# Substitutions in a nanobody against an EVE domain protein

The starting design was a nanobody (VHH) modelled against an EVE domain-containing protein from Candidatus Nitrosarchaeum limnium, where it sat across a helix and the neighbouring strands and loops.

Target sequence: MLAKNFWIFVIKNTDDELNRRIKKKEWPVYSYTVNRKKIQPGDKVIFYKAGEGNKVCLGTAETASAIKGEEGGIDYTVELGNVSIWKKSVMIKPLISKLEFIGNKEQWGLSMQGGVIHISEKDYGTIYAESK

Starting nanobody: QVQLVESGGGLVQAGGSLRLSCGASGTLSNVINMGWYRQASGKQRELVASIWNQDLTYYADSVKGRFTISRDNAKNTVYLQMNSLKPEDTAVYYCKALIFEGEEFEDYWGQGTQVTVSS

In silico complex, binder last:
């Protein structure tokens, strides 16, 4: 059993793009994304919807692959499985004092600027517990 | 068999208002989100607004502040209130639902309703 990683996948694009990723069960990962090579099959993912009036976690998935793409390229993808959209969203703002991955609590939005964010199991659990 | 049915389109003067409705002819279960798209003559279809089961919304920049999407939770009915209409809003408006069924996400589309804004 390999160690399992935990991630937040951020969408800043249109709902059309989010719907496309959900339907195709894949997520883009860019060559500059920190820790991208740590993505392994079976990792846990939380989806975060950015933007005015949103800023919430809305669902989960599991990765079904490591990153895929040509070596030396700039765009990669990751396959997803077990995609689930929750009945209720979870706001991040009320949780920021408990979340380790958020280094600047006053400017917490800076921690959400990446498209793929590596987080701890504890932080995953904190967010997931609020979705129940 | 479930179908989406749009209504409320028509001809309106610039500055006017219209309210579009989209309902299902049967029961929709496991709806993830619903939205309105539009297609002007000679252009690609574009997302105008969408609303999620959790009432999260999205608006295209071109309609923010003028259009409001809402839904009736009991009926899986979605509405688009269109205010301060401009000739550029002239298009066929389509309703779409994203459904999770049989472990797959599926799109359901309406047939469209014409909105024409005269100057």
């Amino acid at each position: 059993m390999l160690a399992k990683n935990f991630w937040i996948f951020v969408i800043k694009n249109t709902d059309d793009e989010l719907n496309r990723r959900i339907k195709k069960k894949e997520w883009p990962v860019y060559s500059y994304t920190v820790n991208r090579k740590k993505i392994q099959p079976g990792d846990k993912v939380i989806f975060y919807k950015a933007g005015e009036g949103n800023k919430v976690c809305l669902g989960t998935a599991e990765t079904a692959s490591a990153i895929k793409g040509e070596e030396g390229g700039i765009d990669y993808t990751v396959e997803l499985g077990n995609v689930s959209i929750w009945k209720k969203s979870v706001m991040i703002k009320p949780l920021i004092s408990k979340l380790e991955f958020i280094g600047n609590k006053e400017q917490w939005g800076l921690s959400m600027q990446g498209g793929v964010i590596h987080i701890s199991e504890k932080d995953y659990g904190t967010i997931y517990a609020e979705s129940k | 068999q479930v179908q989406l049915v749009e209504s409320g389109g028509g001809l309106v003067q610039a500055g006017g208002s219209l309210r579009l409705s989209c309902g299902a002819s049967g029961t929709l279960s496991n709806v993830i989100n619903m939205g309105w798209y539009r297609q002007a003559s000679g252009k690609q279809r574009e997302l105008v607004a969408s609303i999620w089961n959790q009432d999260l919304t999205y608006y295209a920049d071109s309609v923010k502040g003028r259009f409001t999407i809402s839904r009736d939770n009991a009926k899986n009915t979605v509405y688009l209130q269109m205010n301060s209409l401009k000739p550029e809003d002239t298009a066929v408006y389509y309703c779409k639902a994203l459904i999770f069924e049989g472990e797959e996400f599926e799109d359901y589309w309406g047939q469209g309703t014409q909105v024409t804004v005269s100057s």

Numbering is sequential along each chain, and residues belong to the nanobody unless marked as the target's.

In CDR2, S50 and W52 hydrogen-bonded to target D15, while Y58 lay against target T14 and D15. Along the same helix, framework Y37 hydrogen-bonded to target D16, and N33 of CDR1 to target N19. In CDR3, F105 rested on target I22, K23 and V83, and D107 formed a salt bridge with target K23.

All structures and outcomes here came from computation, and none was measured experimentally. Each variant was compared with the reference, the best design up to that point.

## Y58→L and D107→G

Y58→L with D107→G was predicted to be strongly deleterious. The pair removed a ring from target T14 and D15 and a negative charge from target K23. The variant could not be placed reliably, and either loss might have been responsible.

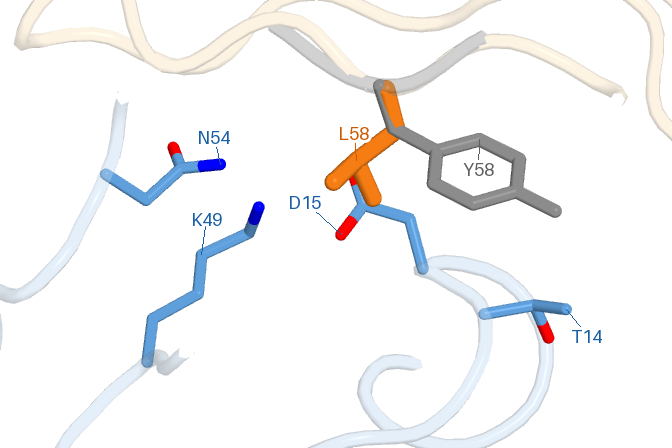
Y58→L overlaid on the reference pose, with the old side chain gray, the new one orange, and target T14, D15, K49 and N54 blue. These views use one predicted model apiece and draw its polar contacts as dashes; the discussion ignores those that don't recur across predictions.

## L56→I and Y58→Q

The CDR2 pair L56→I and Y58→Q was also predicted to be highly deleterious, leaving no trustworthy pose. L56 had touched target V56. Isoleucine preserved its hydrophobicity, so replacing the aromatic Y58 with flexible, polar glutamine seemed the likelier cause.

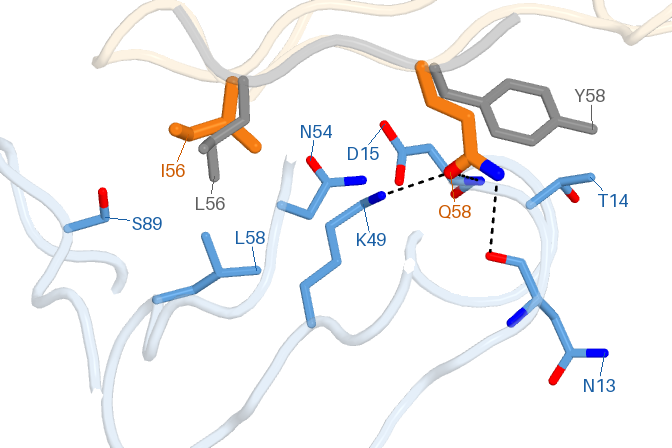
Y58→Q and L56→I beside target T14, D15, K49 and L58.

## Q54→S and F105→Y

Together, Q54→S in CDR2 and F105→Y in CDR3 were predicted to be beneficial. Tyrosine kept the ring contacts with target I22, K23 and V83 and added a hydrogen bond to the target V83 backbone. Serine stayed against target K88 but gave up glutamine's bond to the target W86 backbone. Contact with target K49 passed from W52 to L56.

Tyrosine's new bond plausibly helped, although neither substitution was tested alone. This variant became the reference.

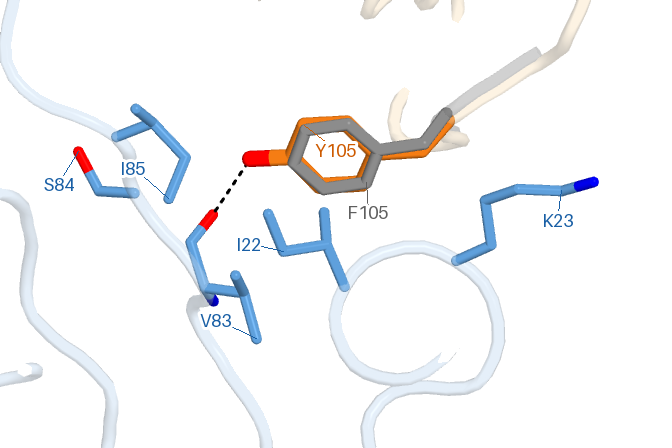
F105→Y beside target I22, K23 and V83.

## L56→V and E103→K

L56→V with E103→K was predicted to be neutral, and neither was kept. Valine retained contact with target K49 and V56 and added target L58. Position 103 in CDR3 bonded to target K25 through its own backbone both before and after, which may explain why reversing its charge was tolerated.

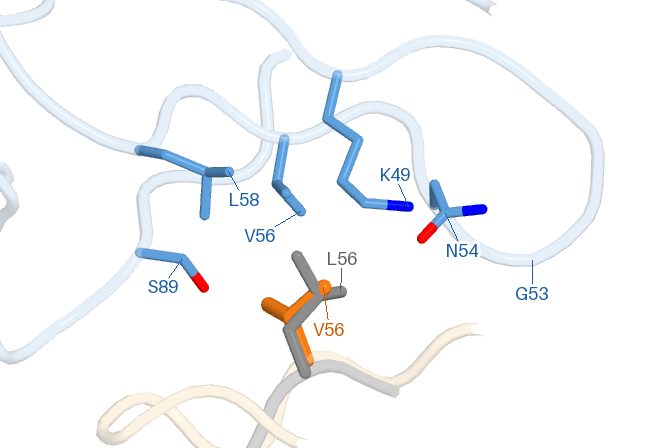
L56→V among target K49, V56 and L58.

## L56→V and Y105→H

Pairing L56→V with Y105→H was predicted to be severely deleterious, and no dependable pose emerged. Because the valine had just been tolerated, histidine was the probable cause. Its smaller, more polar ring may have covered target I22 and V83 poorly and fallen short of the backbone that tyrosine reached.

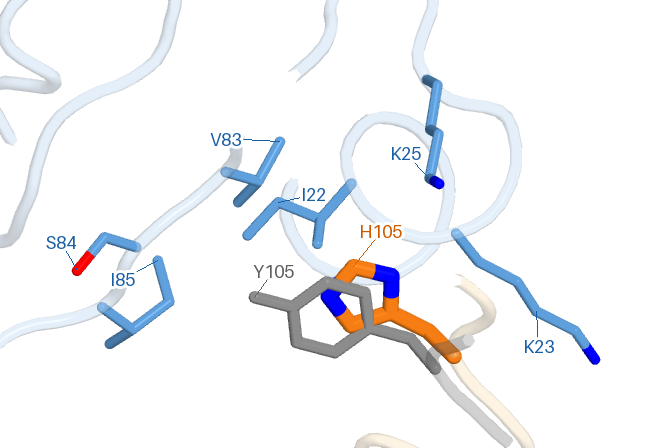
Y105→H near target I22, K23 and V83.

## Y58→K and E104→D

A large deleterious effect was predicted for Y58→K with E104→D. The variant's placement was uncertain. E104 in CDR3 had only grazed target K25 in the reference, so suspicion fell on position 58, where a positive charge near target D15 apparently could not replace the ring.

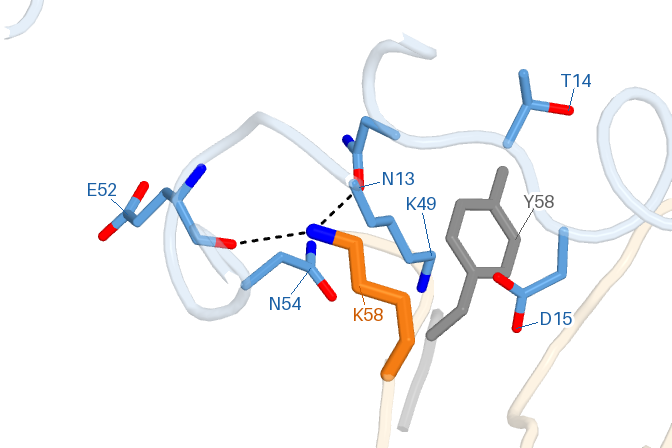
Y58→K near target T14, D15 and E52.

## L28→I and S54→N

L28→I and S54→N were predicted to be deleterious in combination. Position 28 in CDR1 made no steady target contact with either side chain. Asparagine exchanged serine's contact with target K88 for a hydrogen bond to the target W86 backbone, while L98 in CDR3 lost touch with target K23. A new hydrogen bond thus did not guarantee a gain.

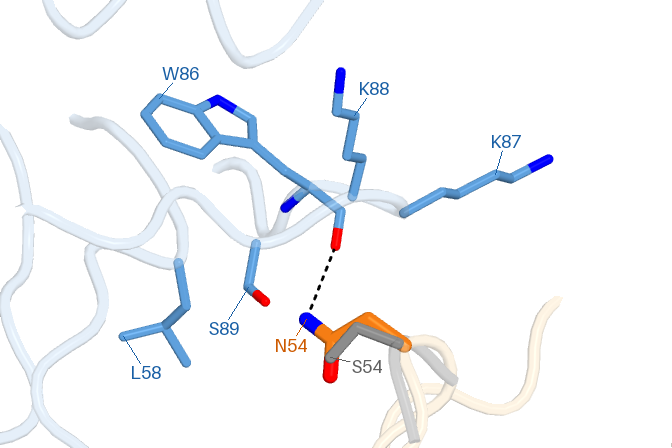
S54→N beside target W86, K87, K88 and S89.

## L56→F and Y58→M

The prediction for L56→F with Y58→M was strongly deleterious. Phenylalanine kept leucine's partners and added target N54, and methionine still lay against target T14 and D15. The E103 backbone bond to target K25 disappeared, but the contacts did not readily explain so large a decline.

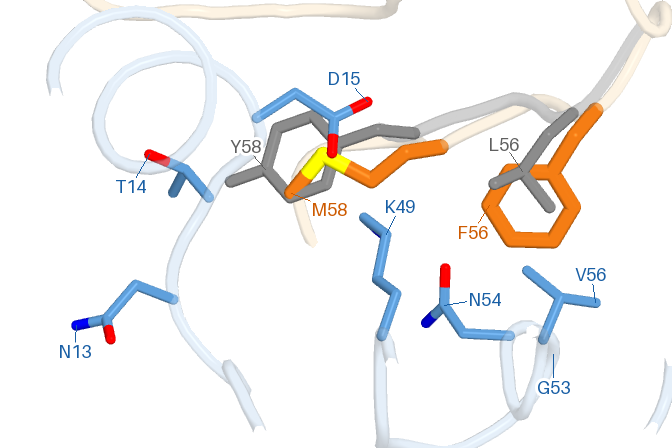
L56→F and Y58→M with target T14, D15, K49, N54 and V56.

## I32→V and N53→I

I32→V in CDR1 and N53→I in CDR2 were jointly predicted to be beneficial. Valine maintained the contact with target I85. Where asparagine had only brushed target W86 and K87, isoleucine settled against target K87, perhaps using the hydrocarbon portion of that lysine.

The gain could not be assigned to either substitution, and it came despite loss of the E103 backbone bond to target K25. Both were carried into the new reference.

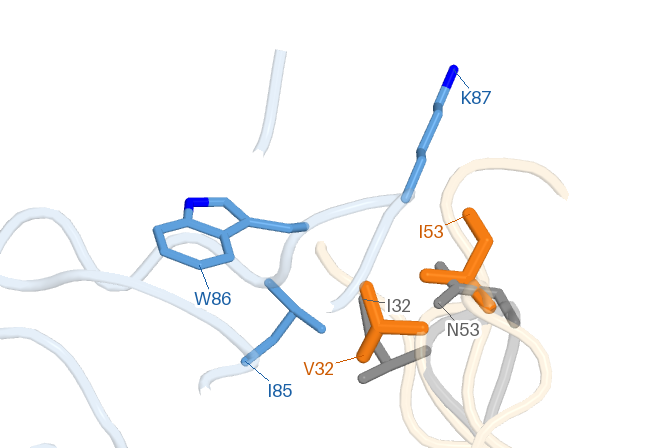
N53→I and I32→V beside target I85, W86 and K87.

## S54→A and Y105→W

S54→A with Y105→W was predicted to be highly deleterious. Serine had touched target K88 and S89 in this reference, whereas alanine reached only the former. Tryptophan retained tyrosine's packing partners but lost the bond to the target V83 backbone, and W52 gained contact with target N19. Removing either hydroxyl, or enlarging the ring, could have mattered.

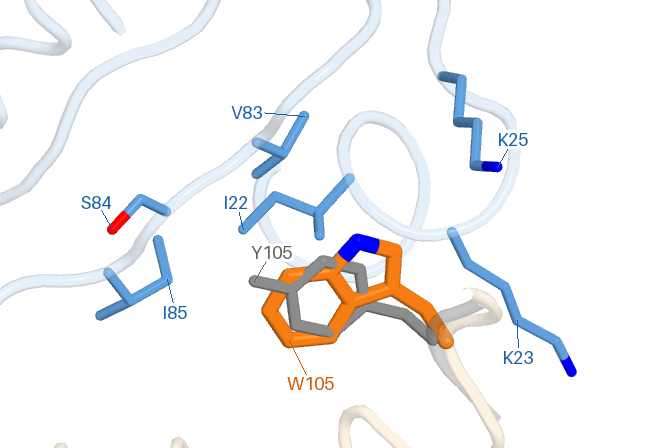
Y105→W beside target I22, K23 and V83.

## W52→K and S54→F

Introducing W52→K and S54→F was predicted to be severely deleterious, with no reliable placement. W52 had hydrogen-bonded to target D15 while contacting target L18, I22, L58 and I85, a hydrophobic patch that lysine probably suited poorly. Phenylalanine may also have crowded the target loop at K88 and S89.

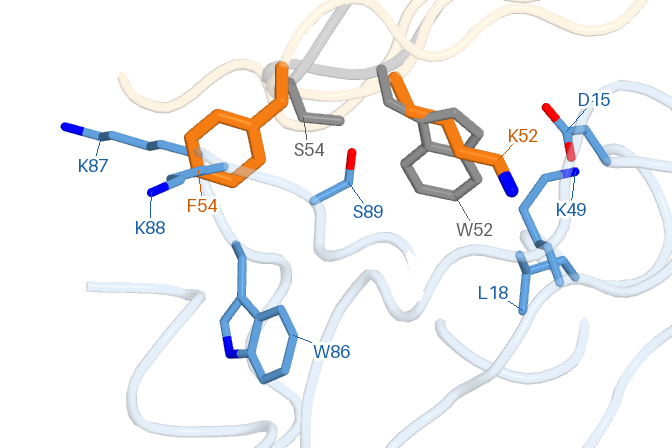
W52→K and S54→F overlaid on the reference pose, near target D15, L18, K88 and S89.

## S50→D and D107→F

For S50→D with D107→F, the predicted effect was strongly deleterious. Aspartate replaced serine's hydrogen bond to target D15 with a close approach of like charges. Phenylalanine touched target N19 and K23 but could not preserve the salt bridge. The nanobody shifted, breaking the N33 bond to target N19 and the L56 contact with target K49. Both electrostatic changes plausibly contributed.

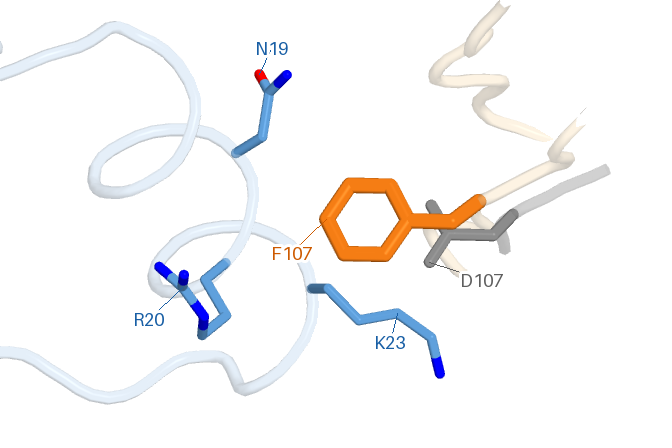
D107→F beside target N19, R20 and K23.

## N33→T and S50→K

N33→T with S50→K was predicted to be highly deleterious and gave no credible pose. The original residues had hydrogen-bonded to target N19 and D15, respectively. Although lysine complemented the aspartate's charge, it may have been too long for serine's space, and threonine may have lacked asparagine's reach.

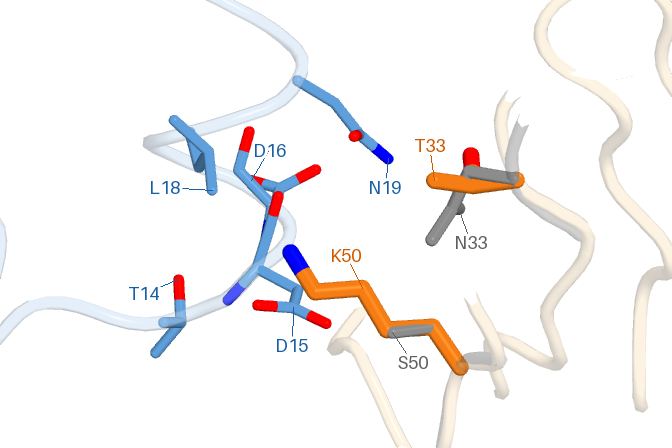
S50→K and N33→T overlaid on the reference pose, near target D15, D16 and N19.

## L56→Y and L98→I

A large deleterious change was predicted for L56→Y with L98→I. The leucines had contacted target K49 and V56 from position 56, and target N19 from position 98. Extra bulk or altered branching might have disturbed that fit, but the pose was too uncertain to tell.

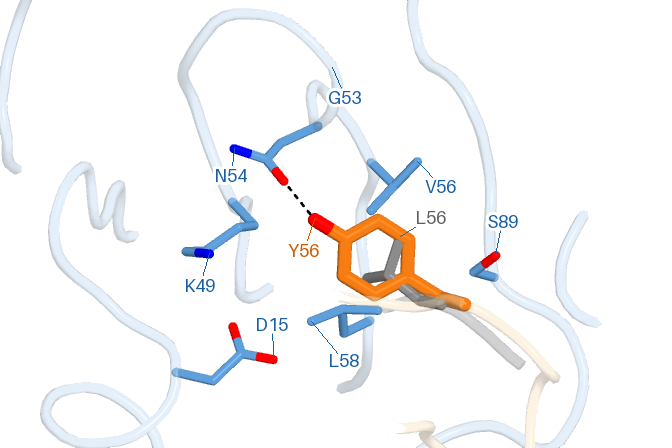
L56→Y among target K49, N54, V56 and L58.

## Y58→R and D107→N

Y58→R and D107→N together were predicted to be severely deleterious, again without a dependable pose. Arginine replaced the ring against target T14 and D15, while asparagine kept aspartate's approximate shape but lacked the charge that paired with target K23. Their effects could not be separated.

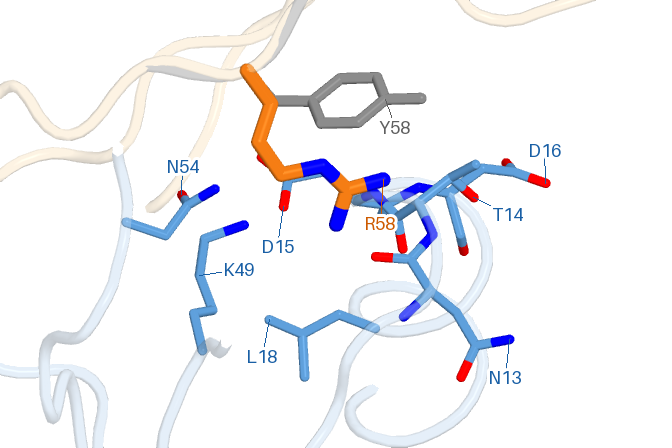
Y58→R overlaid on the reference pose, near target T14, D15 and D16.

## I53→E and D107→E

I53→E with D107→E was predicted to be strongly deleterious. E53 still lay against target K87, but E107 scarcely reached target K23 and lost the salt bridge. The pose moved, separating W52 from target L58 and L56 from target V56. Side-chain length may therefore have mattered at 107, although the new charge at 53 could also have contributed.

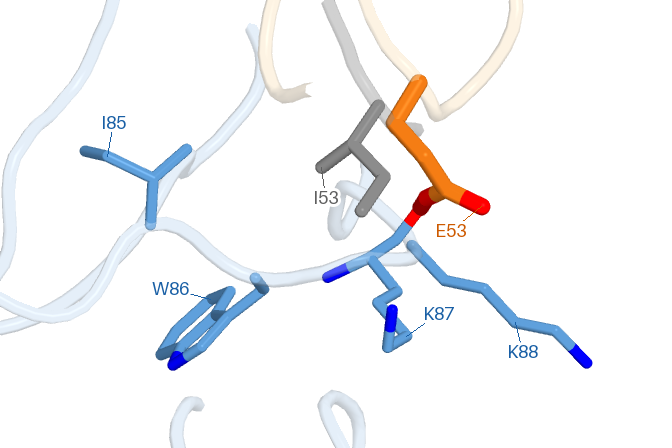
I53→E beside target I85, W86, K87 and K88.

## The final design and what the target favored

The best design carried I32→V, N53→I, Q54→S and F105→Y. It was predicted to be far better than the start, with a confidently modelled interface.

Final nanobody: QVQLVESGGGLVQAGGSLRLSCGASGTLSNVVNMGWYRQASGKQRELVASIWISDLTYYADSVKGRFTISRDNAKNTVYLQMNSLKPEDTAVYYCKALIFEGEEYEDYWGQGTQVTVSS

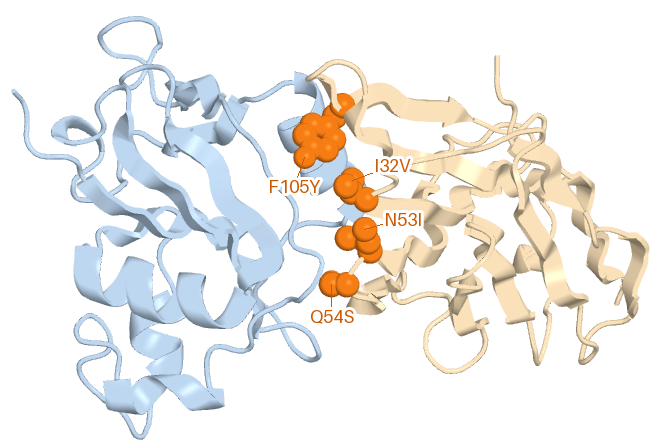
The final complex, with the target pale blue, the nanobody pale orange and the side chains that differ from the start as orange spheres.

The predictions favored an interface carried by aromatic side chains: W52 on the hydrophobic patch beside target D15, Y58 against target T14 and D15, and Y105 with its hydroxyl within reach of the target V83 backbone. Around them, they favored short polar partners for the helix, namely S50 for target D15, N33 for target N19 and D107 for target K23. Framework Y37 and L47 also met that helix but were never varied.

Along the target loop from I85 to S89, the preferred combination was aliphatic V32 and I53 with a small S54. Nearby position 56 accepted leucine or valine.

Because substitutions came in pairs, individual preferences remained inferences. With that caution, the predictions favored keeping W52, Y58, Y105 and D107, and avoiding charge at 50 and aromatic bulk at 54 or 56.